Tuning a nanobody against a DUF2059 protein

The starting design is a 119-residue nanobody modeled against a DUF2059 domain-containing protein from Candidatus Magasanikbacteria. Every structure and binding effect here is computed, and none has been tested experimentally.

Target: MLQQPRQFSFLESTIYAMMDEAGLSAMSEETMNQFLPQFVAEAERRIGLAYTALLDEKGAEAFAALFEGDDISPADIQAFLEAHVPKYQTIAQNTLNDFAKEFKTAVAEIE

Starting nanobody: QVQLVESGGGLVQAGGTLKLSCAASGSISDLDAMAWYRQAPGKQRELVASIFSNGNTNYADSVKGRFTISKDNAENTLYLRMNSLKPEDTAVYYCKAVRIRGSRVTFYWGQGTQVTVSS

Predicted starting complex, target first:
Amino acid sequence: MLQQPRQFSFLESTIYAMMDEAGLSAMSEETMNQFLPQFVAEAERRIGLAYTALLDEKGAEAFAALFEGDDISPADIQAFLEAHVPKYQTIAQNTLNDFAKEFKTAVAEIE
Amino acid sequence: QVQLVESGGGLVQAGGTLKLSCAASGSISDLDAMAWYRQAPGKQRELVASIFSNGNTNYADSVKGRFTISKDNAENTLYLRMNSLKPEDTAVYYCKAVRIRGSRVTFYWGQGTQVTVSS
């Protein structure tokens, strides 16, 4: 499983705040525990796709080579992103912002 | 385990001001969010305002511009300042705290404080 850079240590709280703004925080503890991890996983997936979409051929080769090795560390992942995805922290934030807008729109259309 | 105790409710004339307090039994700096909810007679409990660990706030449309949520980490206390109170603000007000660890959510609730706004 790809380990996220340190900036994403607040992802869970960010997703909860998104759900709160959309009016979903009134859900029971049990229901939130069911949905929150799913939304976090989707956000992580979108961020990963955004990174890979910005790789050139050399970056894509380096990415594939990174995961063929044994013992991939968080530092290895961060070094890869710094080398091959300039401003990856900004890209992650923009991806989260886009996810939040789609989520809020989708919740509003149900009502 | 966090225990929450609300205070500051009471009877107030329409147009008046109240400040609610929610004292926590432990540090609130470790909580991911805190919030005020209210329940009027015959209605479901509804979110009034929330505040997150990064300082961001959210308000129900019915209270925007009139109510202000804040917290004091040193005093382990959540506040709700309520201005321009209306009879429809009459409710029991509840304090809620949220802890998130590894995407696991835990809620803590207070017992509530009554706010009554007379016309």

Numbering runs sequentially along each chain, without an antibody scheme. The nanobody sits across two helical stretches of the target and the loop between them. Its CDR1 and CDR2 meet the first stretch, around target S13, Y16 and D20. Framework residue Y37 touches the loop, while CDR3 reaches from target Y16 across to E29, M32, L36 and P37. Each mutant is compared with the parent sequence, the best design up to that point, and all swaps are in the nanobody.

1. True or false: V105G/T106A strengthens binding. Result: False; predicted binding gets much weaker. In CDR3, V105 packs against target M32 and L36 and makes a backbone hydrogen bond to N33, while T106 only grazes E29. The mutant has no reliable pose. Losing valine's hydrophobic contact is a plausible cause, but this pair cannot separate the swaps.

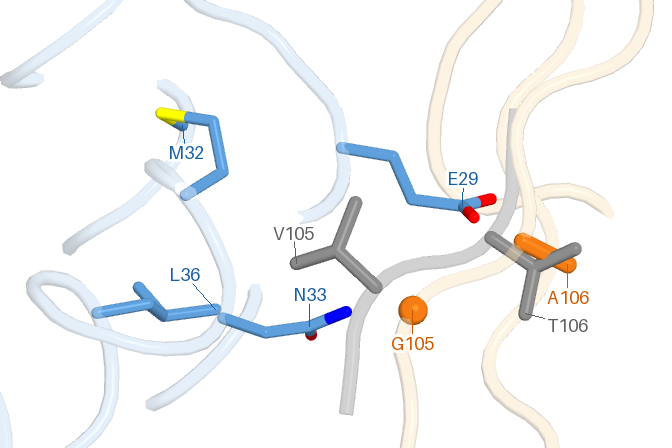
V105G/T106A overlaid on the parent's pose near target E29, M32, N33 and L36, with old side chains gray, new ones orange and target residues blue. In every panel, a dashed line is a polar contact in that particular model; the text goes by what most predictions agree on, which may be fewer bonds.

2. Is D32T better, worse or the same for binding? Result: Better, by prediction. This CDR1 position trades a hydrogen bond to target S13 for packing against it. Threonine's methyl group may suit that close contact, though the trade alone hardly explains the gain. D32T joins the parent sequence.

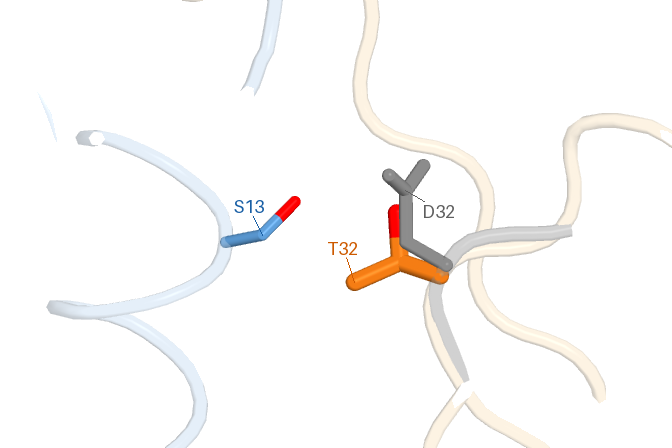
D32T beside target S13.

3. Does F52P/F107R do anything to binding at all? Result: Yes, it is predicted to weaken it sharply. F52 in CDR2 rests on target Y16, A17 and D20, and F107 in CDR3 on S28, E29 and M32. With both rings gone, no convincing complex forms. Proline could distort its loop and arginine may suit M32 poorly, so either could be responsible.

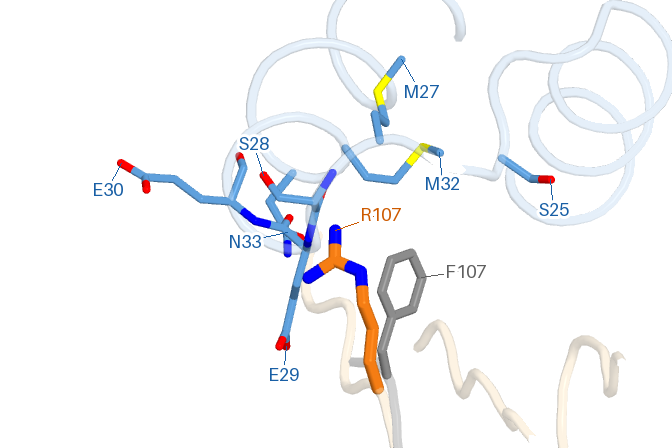
F107R overlaid on the parent's pose near target S28, E29 and M32.

4. Could N58K/T106L cost the binder some of its grip? Result: Yes, the modeled grip loosens greatly. N58 in CDR2 hydrogen-bonds to target D20, while T106 hardly meets the target. Lysine might seem a natural partner for an acid, yet the mutant finds no dependable pose, and neither swap can be singled out.

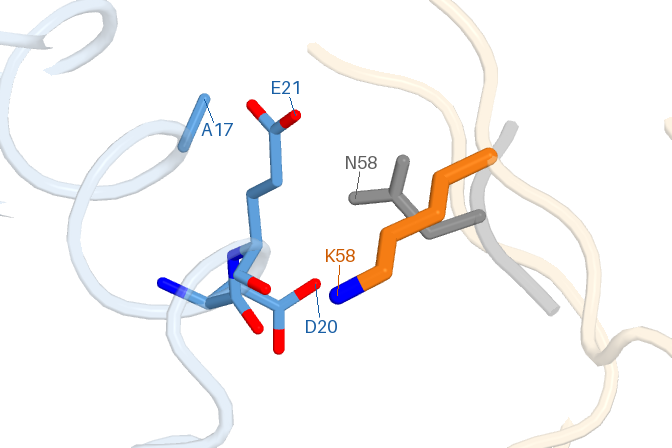
N58K near target A17, D20 and E21.

5. In what direction, if any, would S50L move binding? Result: Steeply downward, in the prediction. S50 in CDR2 offers a hydroxyl to target D20. Leucine cannot make that hydrogen bond and probably crowds the charged group with hydrocarbon, which could explain why the pose becomes uncertain.

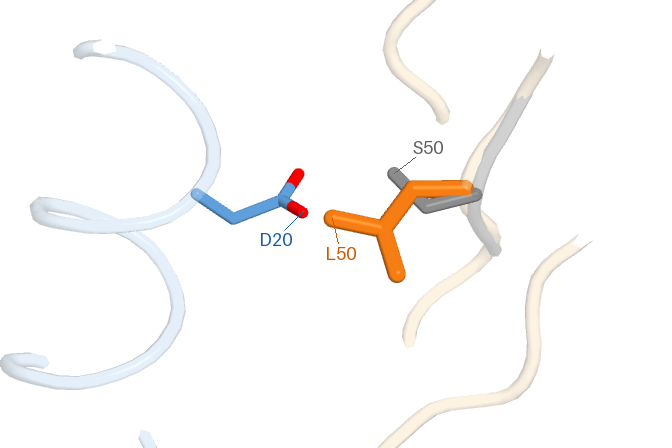
S50L overlaid on the parent's pose beside target D20.

6. True or false: N58Y/K96W strengthens binding. Result: False; computed binding is far weaker. In the parent, N58 hydrogen-bonds to target D20, and K96 in CDR3 to the backbone of target S25. Two large rings may not fit these polar sites, but without a trustworthy pose their separate effects are unknown.

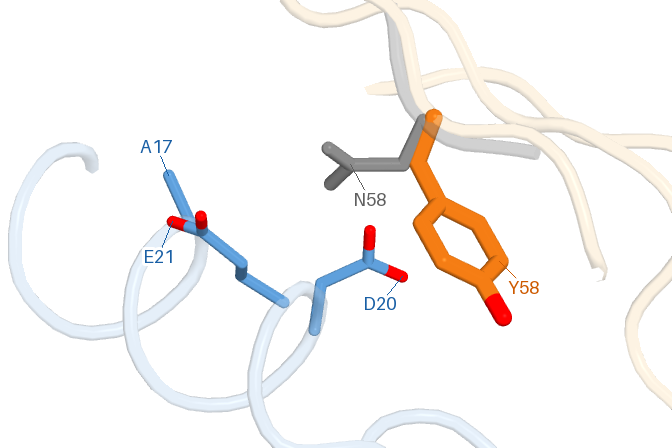
N58Y overlaid on the parent's pose near target A17, D20 and E21.

7. Is V105A better, worse or the same as the parent? Result: Much worse in predicted binding. This single swap leaves no credible pose. Alanine can still make a backbone hydrogen bond, so the likely loss is valine's packing against target M32 and L36. That also fits the glycine in mutant 1.

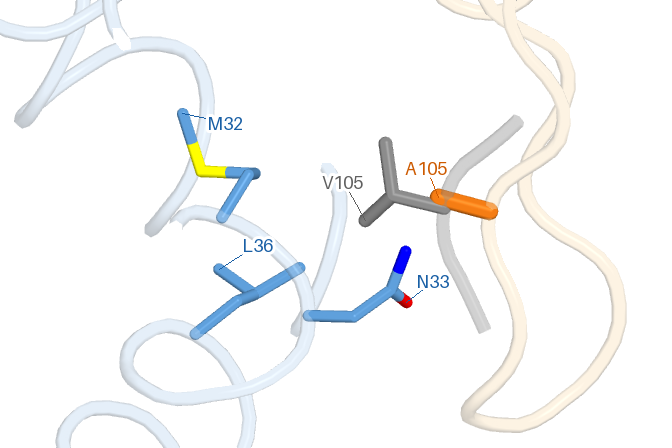
V105A overlaid on the parent's pose near target M32, N33 and L36.

8. Does F52Y change binding at all? Result: Yes, it is predicted to strengthen it. Tyrosine keeps the packing on target Y16, A17 and D20, reaches E21 and adds a hydrogen bond to D20. A ring with a polar tip seems suited to this acidic patch. Nearby, nanobody T32 and A33 gain contact with Y16, and N58 loses its bond to D20. Nanobody Y37 now packs on S25, giving up its hydrogen bond there and its contact with A26. F52Y is carried forward.

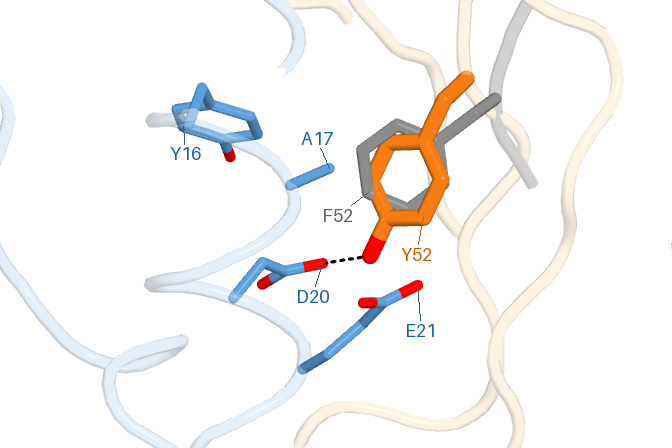
F52Y among target Y16, A17, D20 and E21.

9. Could S103V loosen the binder's grip? Result: Yes, the predicted grip is far looser. In this parent, S103 in CDR3 hydrogen-bonds to target E12. Valine puts a branched, nonpolar group in the hydroxyl's place, probably a poor neighbor for glutamate, and the model no longer settles on a pose.

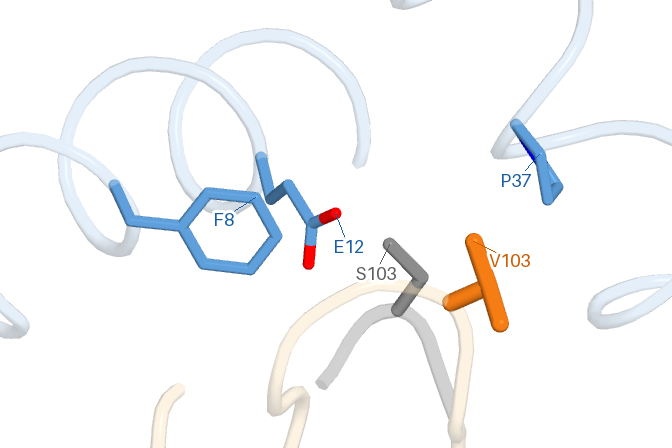
S103V overlaid on the parent's pose near target F8, E12 and P37.

10. Which way, if any, would T32D/S53R move binding? Result: Upward, as modeled. In CDR2, S53 only brushes target S13, whereas the longer R53 packs on target F10, a pairing that suits arginine's flat, charged end. D32 regains its hydrogen bond to S13, though T32's contact with Y16 goes. Nanobody Y52 also leaves Y16, while K96 bonds to it, and S103 and R104 pack on target P37 and N33. R53 is a tempting explanation, since threonine earlier beat aspartate, but it is never tried alone. Both swaps enter the parent sequence.

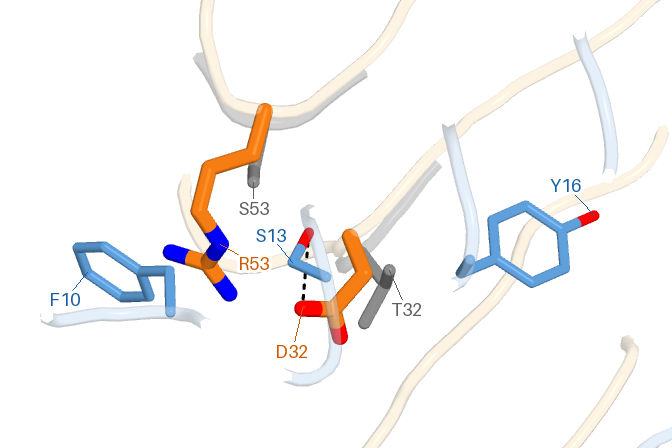
T32D/S53R near target F10, S13 and Y16.

11. True or false: Y52Q strengthens binding. Result: False; expected binding drops a long way. Glutamine keeps only the contact with target A17, losing tyrosine's packing on D20 and E21 and its bond to D20. Nanobody L47 and N58 lose contacts too, and K96 switches from target Y16 to the S25 backbone. Polarity without the ring appears insufficient.

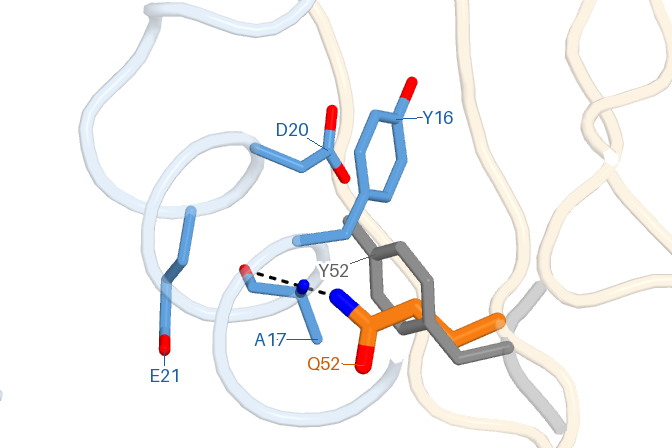
Y52Q among target Y16, A17, D20 and E21.

12. Is Y52I better, worse or the same for binding? Result: Far worse, by prediction. Isoleucine has neither tyrosine's flat face for target A17, D20 and E21 nor its hydroxyl, and no reliable pose emerges. Hydrophobic bulk alone does not seem enough.

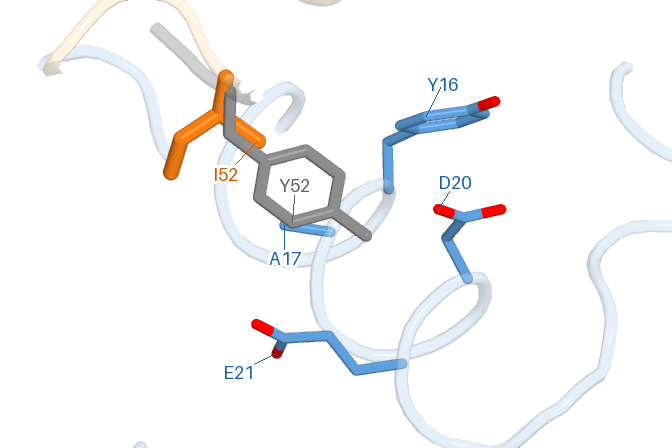
Y52I overlaid on the parent's pose near target Y16, A17, D20 and E21.

13. Does T106A do anything to binding? Result: Not really; it is predicted to be about neutral. Threonine and alanine both just skim target E29, although nanobody R104 loses its contact with N33. This points further toward V105G as the trouble in mutant 1. The parent keeps T106.

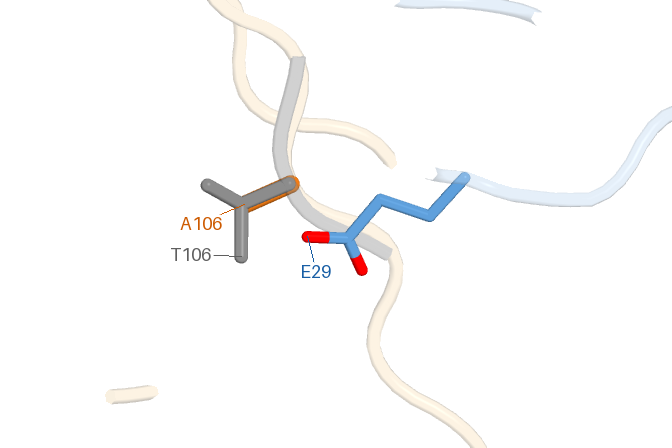
T106A beside target E29.

14. Could Y52F cost the binder some grip? Result: Yes, the computed grip loosens drastically. Phenylalanine keeps the ring but lacks the hydroxyl to bond with target D20, and the pose becomes unreliable. Earlier parents dock with F52, so the dependence on tyrosine may be stronger alongside D32 and R53. The contacts do not explain the size of the fall.

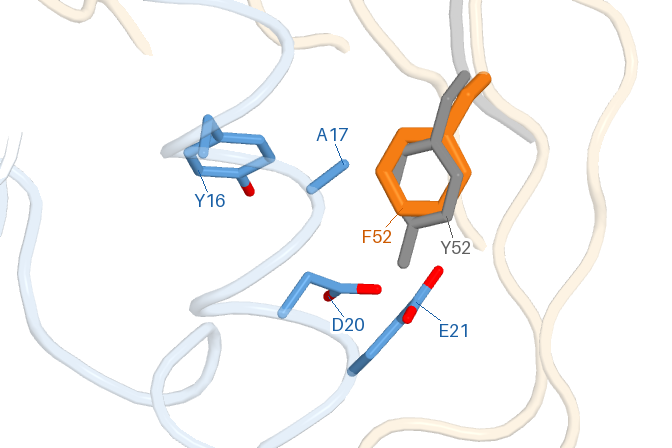
Y52F near target Y16, A17, D20 and E21.

15. In what direction, if any, would S103N move binding? Result: No real direction; predicted binding stays about where it is. Asparagine packs on target P37 as serine now does, while nanobody R104 slips off N33. Set beside S103V, this suggests a preference for small polar residues, though the parents differ. S103 stays.

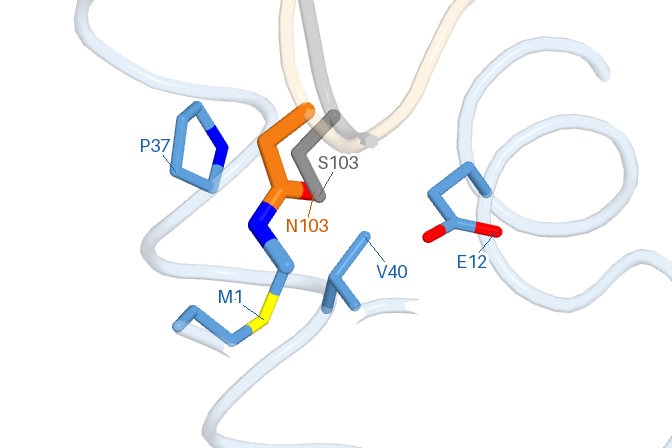
S103N among target M1, E12, P37 and V40.

16. True or false: R104E strengthens binding. Result: False; modeled binding is much weaker. R104 in CDR3 packs on target N33, which glutamate scarcely reaches. Nanobody K96 and F107 also lose their contacts with target Y16, and V105 leaves L36. Repulsion from nearby target E29 may be unsettling the whole loop.

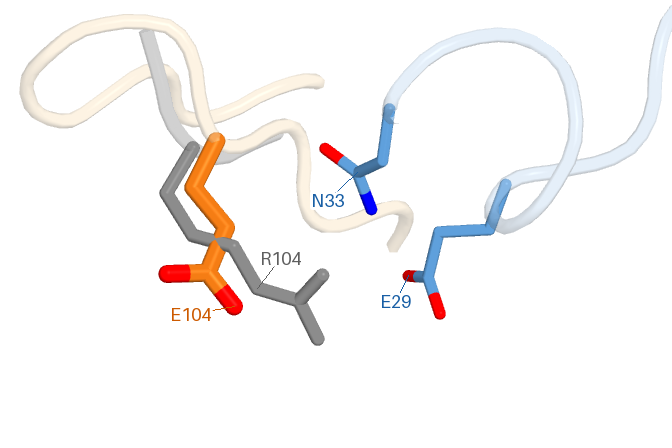
R104E near target E29 and N33.

The best design overall is mutant 10. With position 32 back to aspartate, it differs from the start only by F52Y/S53R. Its predicted binding is far better, and its interface is modeled with confidence.

Final nanobody: QVQLVESGGGLVQAGGTLKLSCAASGSISDLDAMAWYRQAPGKQRELVASIYRNGNTNYADSVKGRFTISKDNAENTLYLRMNSLKPEDTAVYYCKAVRIRGSRVTFYWGQGTQVTVSS

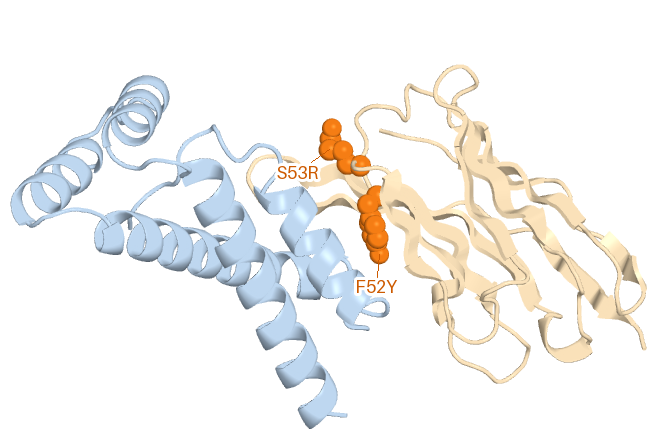
The final complex, with the target pale blue, the nanobody pale orange and side chains that differ from the start as orange spheres.

So what does this target want? At its acidic D20/E21 patch, the predictions favor a small hydrogen-bond donor at nanobody position 50 and tyrosine at 52, with both ring and hydroxyl. They favor R53 against target F10, at least when paired with D32 at target S13. In CDR3, they favor valine at 105 against target M32 and L36, arginine over glutamate at 104, and a small polar residue at 103, while 106 tolerates alanine. Nanobody A33, K96, V98, I100 and F107 gather around target Y16 in the final model, though none is tested alone.

The predictions argue against shrinking V105, replacing Y52, putting hydrophobic side chains at 50 or 103, or adding negative charge at 104. Swaps at 58, 96 and 107 fare badly only as parts of pairs, so those positions call for caution rather than a firm rule.